Single substitutions in a minibinder designed against a Solirubrobacter diguanylate cyclase

The target was a GGDEF-domain diguanylate cyclase from Solirubrobacter, possibly represented by only one domain.

Target sequence: MNRRFVLPGPDVGRLLLDRLIAEGVRYGRDFALVRISVPLGTADAIAPLLSACLRDADVIVRWEADELLALLPATDRPGAERAAERLRECVDVKIAVGAAHWVGDTAYDLLARAEPKH

Starting binder sequence: MSELEKLRKDVKRELDEALEKGEGEVSASEVRRIAKRLAKKWGRKFSAKTIIRLLYEFIELYIREAQ

Here is the predicted structure of the unmutated complex.
Amino acid sequence: MNRRFVLPGPDVGRLLLDRLIAEGVRYGRDFALVRISVPLGTADAIAPLLSACLRDADVIVRWEADELLALLPATDRPGAERAAERLRECVDVKIAVGAAHWVGDTAYDLLARAEPKH
Amino acid sequence: MSELEKLRKDVKRELDEALEKGEGEVSASEVRRIAKRLAKKWGRKFSAKTIIRLLYEFIELYIREAQ
């Protein structure tokens, strides 16, 4: 039997990010995101575990090669910082994270501010 | 049987049941739900980190076997 552990891809991630921005603009809702750099070839095993350390409303997607993106609805700047630290501590594998709280940014600028730091 | 062995069996059972229900496919969201159920059941005896480590052990093995 094939055993696969799956997560949404970058197209789904971009659609969700655009929706969070639209909701932020229309309703003034906070949100944050975290970019997560993982060791080569480990994303499929690590992503479900990182998901297990996030809240029910949070979403994790595949983003770039060996990079995951976590989208954190209803999350202010201190909440984004706590989530990034929780993700860093969630797994024993060394990961790099970068978090950014939305402040009216475009998707491009928000993602740039969240570049993982090694 | 030790409590750790009981937890290990429970982790495997949860993953195997999820794989069967999903016909070999389990989402990251389903693993989150499994982790939360295990934490509720075992949280007085084992840390969340121990549960995550056991989940990782089985998930990594299953990914490797599916190669």

Every structure and every effect on binding described here came from computation, not from experiment.

The first mutant changed leucine 19 to phenylalanine in the binder's first helix, where the leucine packed against target Arg3 and Phe5. All told, this variant was predicted to bind more strongly, and it became the template. Phe19 kept both contacts and added target Arg4, while binder Glu25 gained packing on Arg4 and binder Ile59 on target Leu49. The broad ring probably covered this stretch of the target more fully.

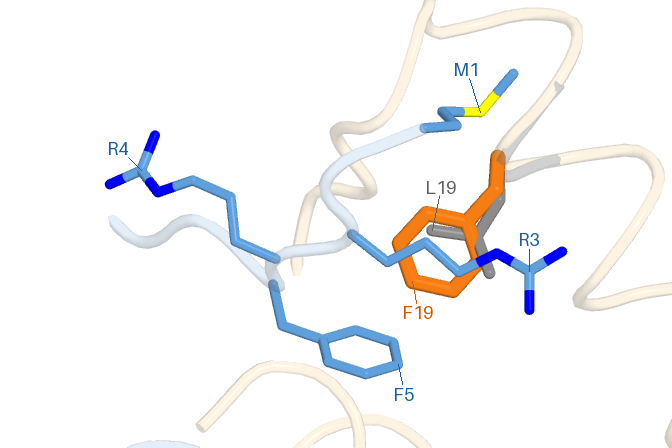
Leucine 19 (gray) to phenylalanine (orange), with target Met1, Arg3, Arg4 and Phe5 (blue). Only one of the repeated predictions is pictured each time, with dashes for its possible hydrogen bonds; the text counts only contacts that most of the models share.

On the binder's strand, glutamate 25 was changed to leucine. The glutamate formed a salt bridge with target Arg4 and packed on Arg4 and Val6. Predicted binding was essentially unchanged, and the template was kept. Leu25 only grazed those residues, suggesting that the salt bridge contributed little, as is common for ion pairs that compete with water.

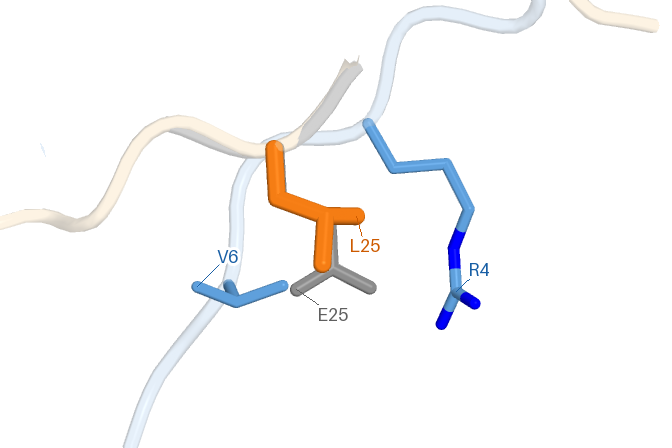
Glutamate 25 to leucine, with target Arg4 and Val6.

In the third helix, isoleucine 52, which rested against target Cys53, was changed to valine. The computed outlook for binding was negative, and the isoleucine stayed. Val52 packed on target Leu49 instead, and binder Glu25 lost its packing on target Arg4. One carbon shorter, valine probably filled this nonpolar site less well.

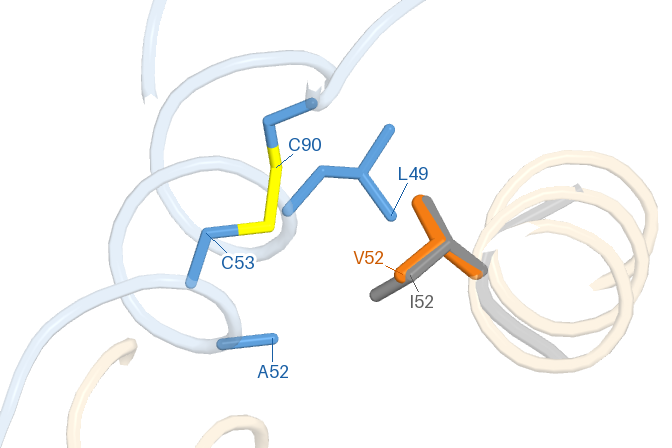
Isoleucine 52 to valine, with target Leu49, Ala52, Cys53 and Cys90.

The next mutant changed phenylalanine 19 to tyrosine, adding a hydroxyl to the ring that lay against target Arg3, Arg4 and Phe5. The model estimated that this greatly diminished binding, and it was not adopted. No reliable bound arrangement emerged, so new contacts could not be assigned. The hydroxyl may have lacked room or a hydrogen-bond partner, but that remained conjecture.

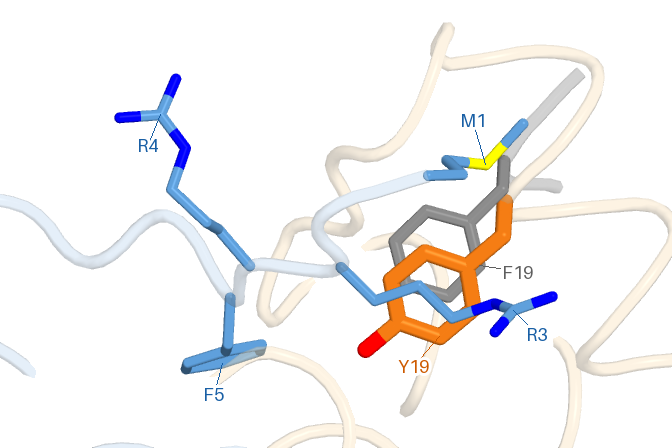
Phenylalanine 19 to tyrosine, with target Met1, Arg3, Arg4 and Phe5.

Serine 29, in the second helix and in marginal contact with target Ser51, was changed to isoleucine. The change was expected to leave the binder better able to bind, and it joined Phe19 in the template. Ile29 also only brushed Ser51, so the contacts did not explain the gain.

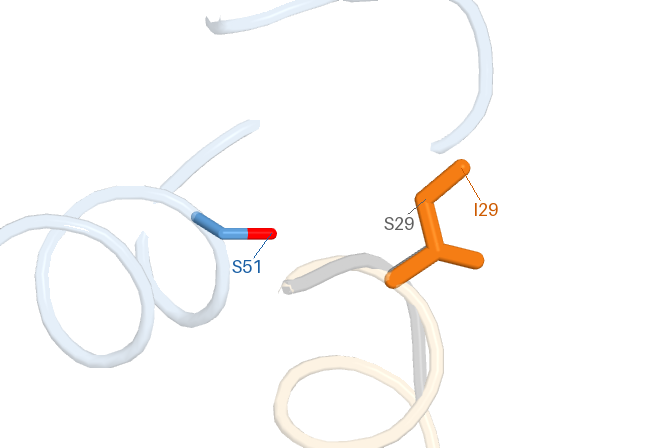
Serine 29 to isoleucine, with target Ser51.

Near the binder's C terminus, alanine 66 was changed to serine. The alanine made glancing contact with target Met1 and Arg3. Overall, the mutant was predicted to bind no differently and was set aside. Ser66 formed a hydrogen bond to the Arg3 backbone, which at the edge of the interface may simply have replaced one made with water.

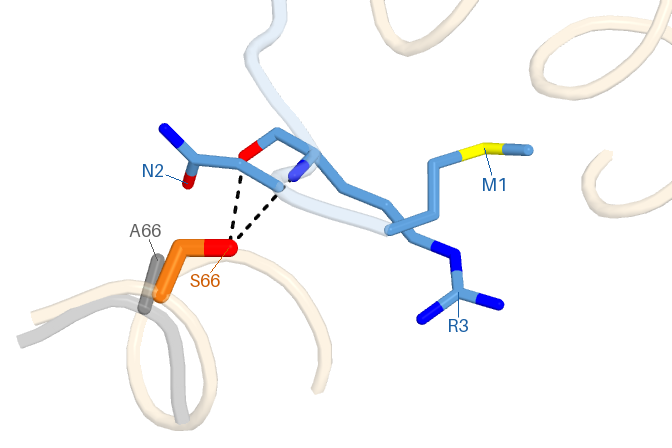
Alanine 66 to serine, with target Met1, Asn2 and Arg3.

Lysine 36, a second-helix residue that formed a salt bridge with target Asp56, was changed to arginine. Relative to the template, modelled binding was about the same, and the lysine was retained. Arg36 preserved the bridge and added a hydrogen bond to the backbone of target Leu54. Either positive side chain apparently served equally well.

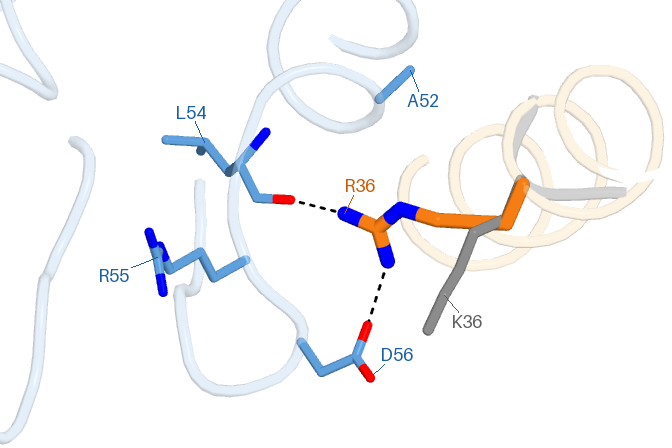
Lysine 36 to arginine, with target Ala52, Leu54, Arg55 and Asp56.

Another mutant changed phenylalanine 19 to glutamine, placing a polar amide where the ring had packed on target Arg3, Arg4 and Phe5. The prediction pointed to weaker binding, and Phe19 remained. Gln19 packed only on Arg3. Binder Leu15 lost target Phe5 and binder Ile59 lost target Pro48 and Leu49, although binder Glu65 gained a salt bridge with Arg3. A nonpolar ring here seemed to support the surrounding hydrophobic cluster.

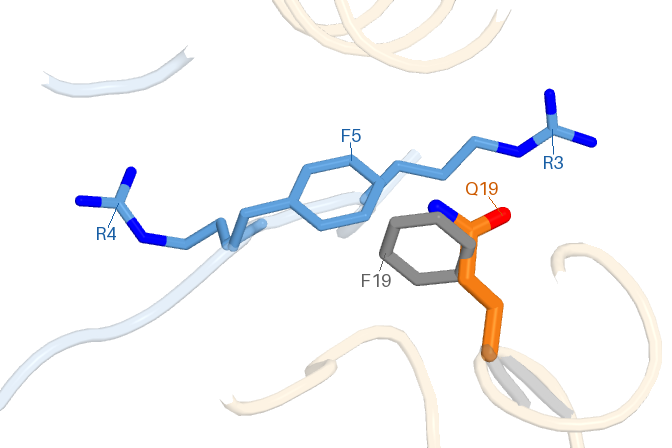
Phenylalanine 19 to glutamine, with target Arg3, Arg4 and Phe5.

Valine 31, which packed from the second helix against target Phe5 and Pro48, was changed to methionine. The model estimated a large loss of binding, and the valine was kept. Met31 touched the same two residues, but binder Leu15, Arg32 and Ile52 lost packing on target Phe5, Ser51 and Leu49, respectively. A new salt bridge from binder Glu65 to target Arg3 did not compensate. The longer side chain probably crowded a tight site and displaced its neighbors.

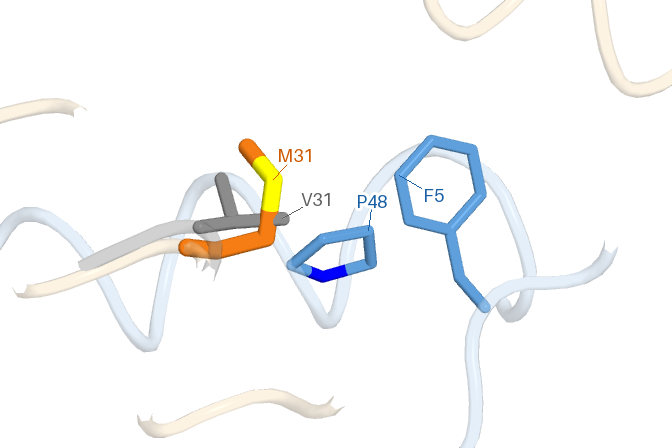
Valine 31 to methionine, with target Phe5 and Pro48.

In the third helix, isoleucine 59 was changed to phenylalanine. The isoleucine contacted target Phe5, Ala45, Pro48 and Leu49. This mutant was expected to be much less able to bind and was discarded. Phe59 kept all but Ala45, while binder Leu15 and Tyr62 both lost their packing on target Phe5. The rigid ring was likely too bulky for a space that isoleucine already filled.

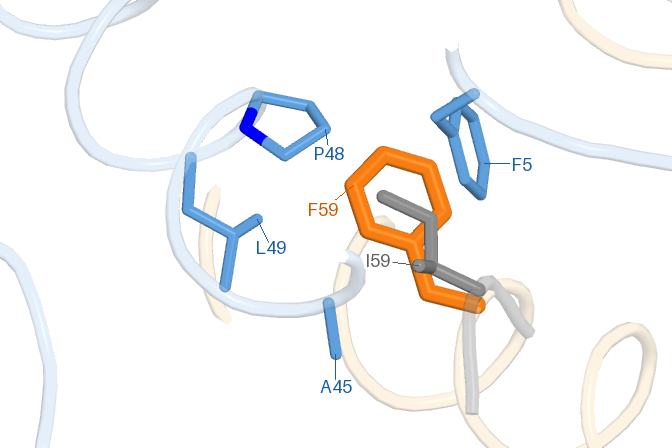
Isoleucine 59 to phenylalanine, with target Phe5, Ala45, Pro48 and Leu49.

One turn earlier in that helix, tyrosine 56, which packed on target Leu49 and Val93, was changed to histidine. On balance, the variant was predicted to bind more strongly, so His56 entered the template alongside Phe19 and Ile29. The histidine packed only on Leu49, and binder Arg32 gained packing on target Leu54. The smaller ring may have let the binder settle more closely, although the contacts did not establish this.

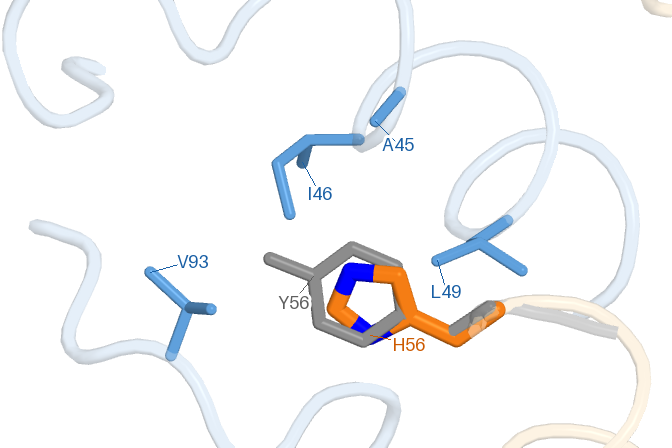
Tyrosine 56 to histidine, with target Ala45, Ile46, Leu49 and Val93.

Glutamate 25, still paired with target Arg4 and packed on Arg4 and Val6, was changed to glutamine. Computed binding matched that of the template, which was kept. Gln25 retained only Val6. Binder Lys49 gained a hydrogen bond to the backbone of target Cys90, and binder Arg32 lost its packing on target Leu54. As with leucine, the negative charge appeared dispensable.

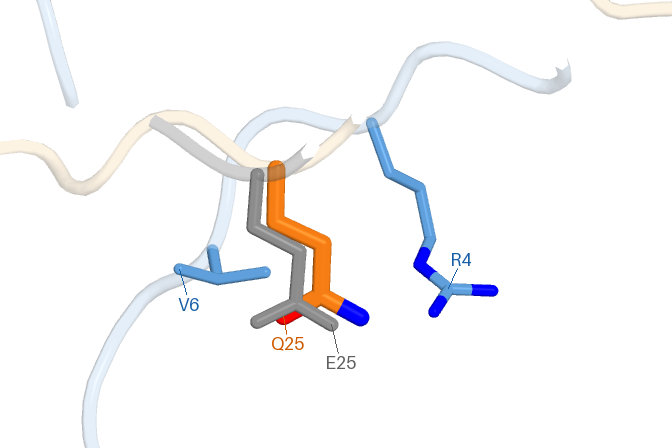
Glutamate 25 to glutamine, with target Arg4 and Val6.

Changing glutamate 25 to lysine reversed the charge of the residue that bridged to target Arg4 and lay against Val6. The predicted effect on binding was neutral, and the glutamate stayed. Lys25 packed on Val6 alone. This strand probably held the target mainly through the backbone hydrogen bonds of binder Gly24 and Val26, leaving the side chain between them free to vary.

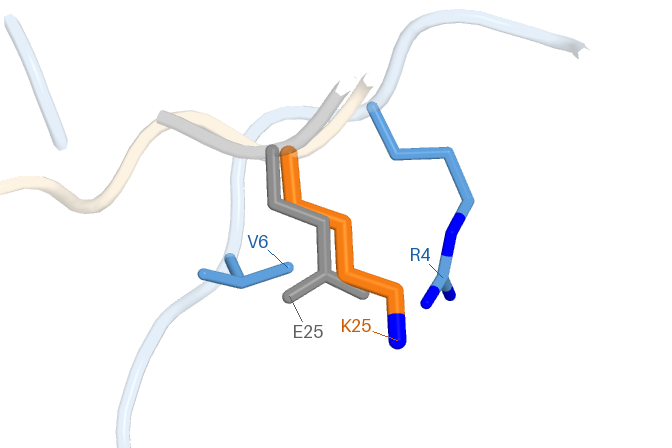
Glutamate 25 to lysine, with target Arg4 and Val6.

In the first helix, aspartate 16, which formed a salt bridge with target Arg3, was changed to tryptophan. The model estimated that this diminished binding, and the change was dropped. Trp16 hardly reached Arg3, and binder Arg32 lost its packing on target Leu54. The mutant seemed to have traded a useful charge pair for a large ring with little to lie against.

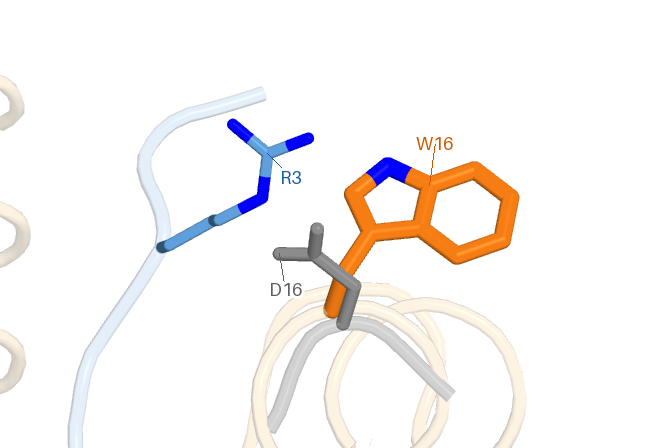
Aspartate 16 to tryptophan, with target Arg3.

The change of alanine 66 to serine was repeated on the template containing His56, in which the alanine just brushed target Arg3. The mutant was expected to bind about as well and was not carried forward. Ser66 again hydrogen-bonded to the Arg3 backbone, while binder Arg32 lost its packing on target Leu54. This peripheral bond thus appeared to offer little in either background.

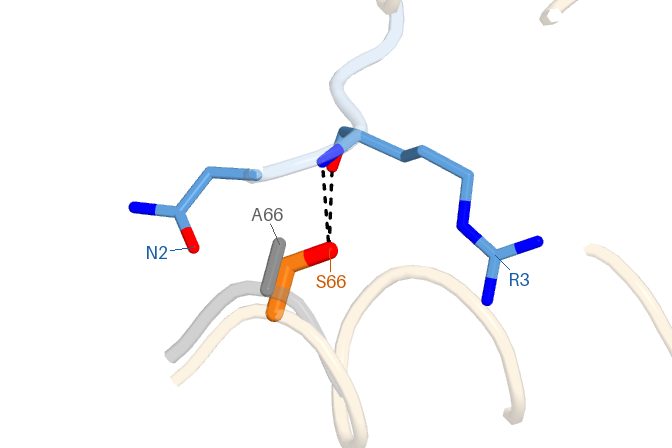
Alanine 66 to serine, with target Asn2 and Arg3.

Isoleucine 29, in slight contact with target Ser51, was changed to phenylalanine. All told, predicted binding was no different, and Ile29 was retained. Phe29 reached target Pro8 and Val59 without any evident benefit. Since both residues fared similarly and isoleucine had surpassed serine, nonpolar character may have mattered more here than particular contacts.

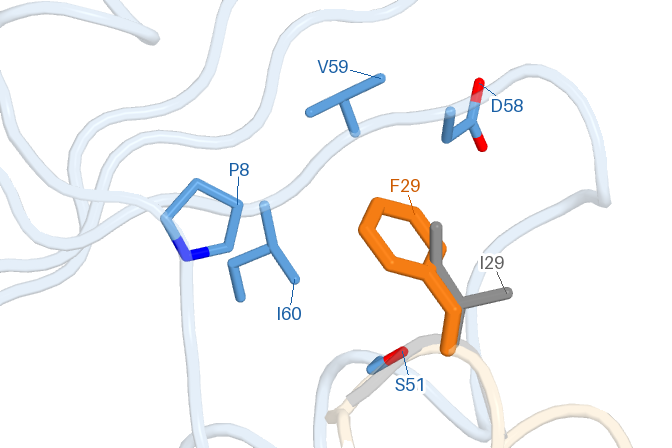
Isoleucine 29 to phenylalanine, with target Pro8, Ser51, Asp58, Val59 and Ile60.

In the loop before the binder's strand, glutamate 23, which grazed target Met1, was changed to arginine. Modelled binding was essentially unchanged, as was the template. Arg23 made no persistent contact with the target, so the reversed charge probably faced solvent.

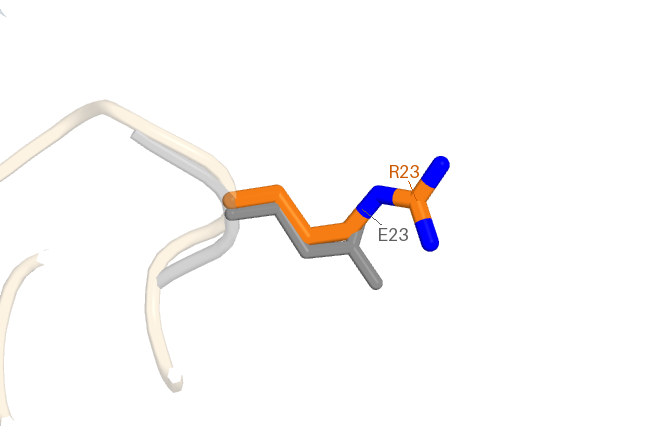
Glutamate 23 to arginine, with no target residue close enough to be drawn.

Glutamate 20, a first-helix residue without stable contact with the target, was changed to alanine. The computed outlook was neutral, and the glutamate was kept. Ala20 likewise made no lasting contact, consistent with a position outside the binding surface.

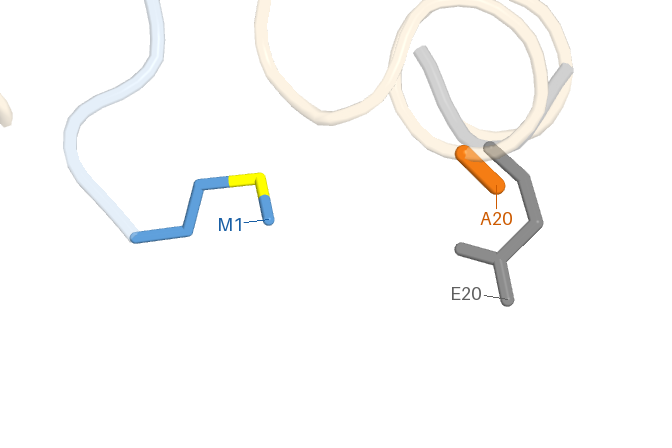
Glutamate 20 to alanine, with target Met1.

The best design combined leucine 19 to phenylalanine, serine 29 to isoleucine and tyrosine 56 to histidine. It was predicted to bind far better than the starting design, and its interface was modelled with confidence.

Final binder sequence: MSELEKLRKDVKRELDEAFEKGEGEVSAIEVRRIAKRLAKKWGRKFSAKTIIRLLHEFIELYIREAQ

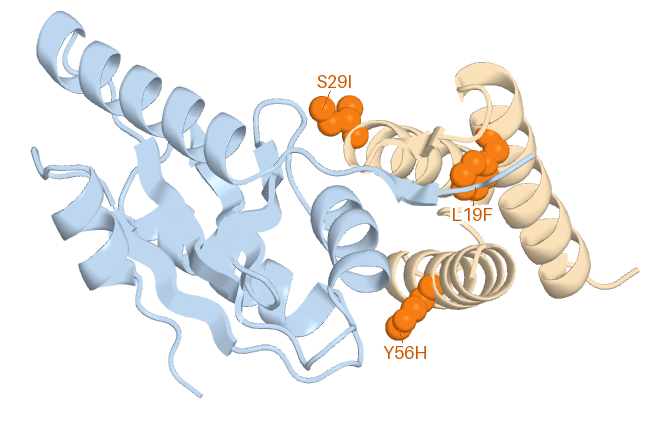
The final complex, with the target in pale blue, the binder in pale orange and the side chains that differ from the start as orange spheres.

Taken together, the predictions favored a closely fitted nonpolar surface over target Phe5 and the helix bearing Ala45, Pro48 and Leu49. On the binder, this called for phenylalanine at 19, a compact valine at 31 and isoleucines at 52 and 59. Histidine was preferred to tyrosine at 56, and a large nonpolar residue to serine at 29. Aspartate at 16, opposite target Arg3, appeared worth keeping.

Several polar contacts framed this surface, although their residues were never varied. Binder Gly24, Val26 and Ala28 paired with the backbone of target Arg4 and Val6. Binder Arg32 hydrogen-bonded to the backbone of target Ser51, Arg55, Asp56 and Asp58, and binder Lys49 and Arg53 formed salt bridges with target Asp92.

Binder positions 20, 23, 25, 36 and 66 tolerated the changes tried, and extra hydrogen bonds at 36 and 66 brought no predicted gain. The predictions argued against a shorter side chain at 52, glutamine at 19 and tryptophan at 16, and most strongly against tyrosine at 19 and added bulk at 31 or 59.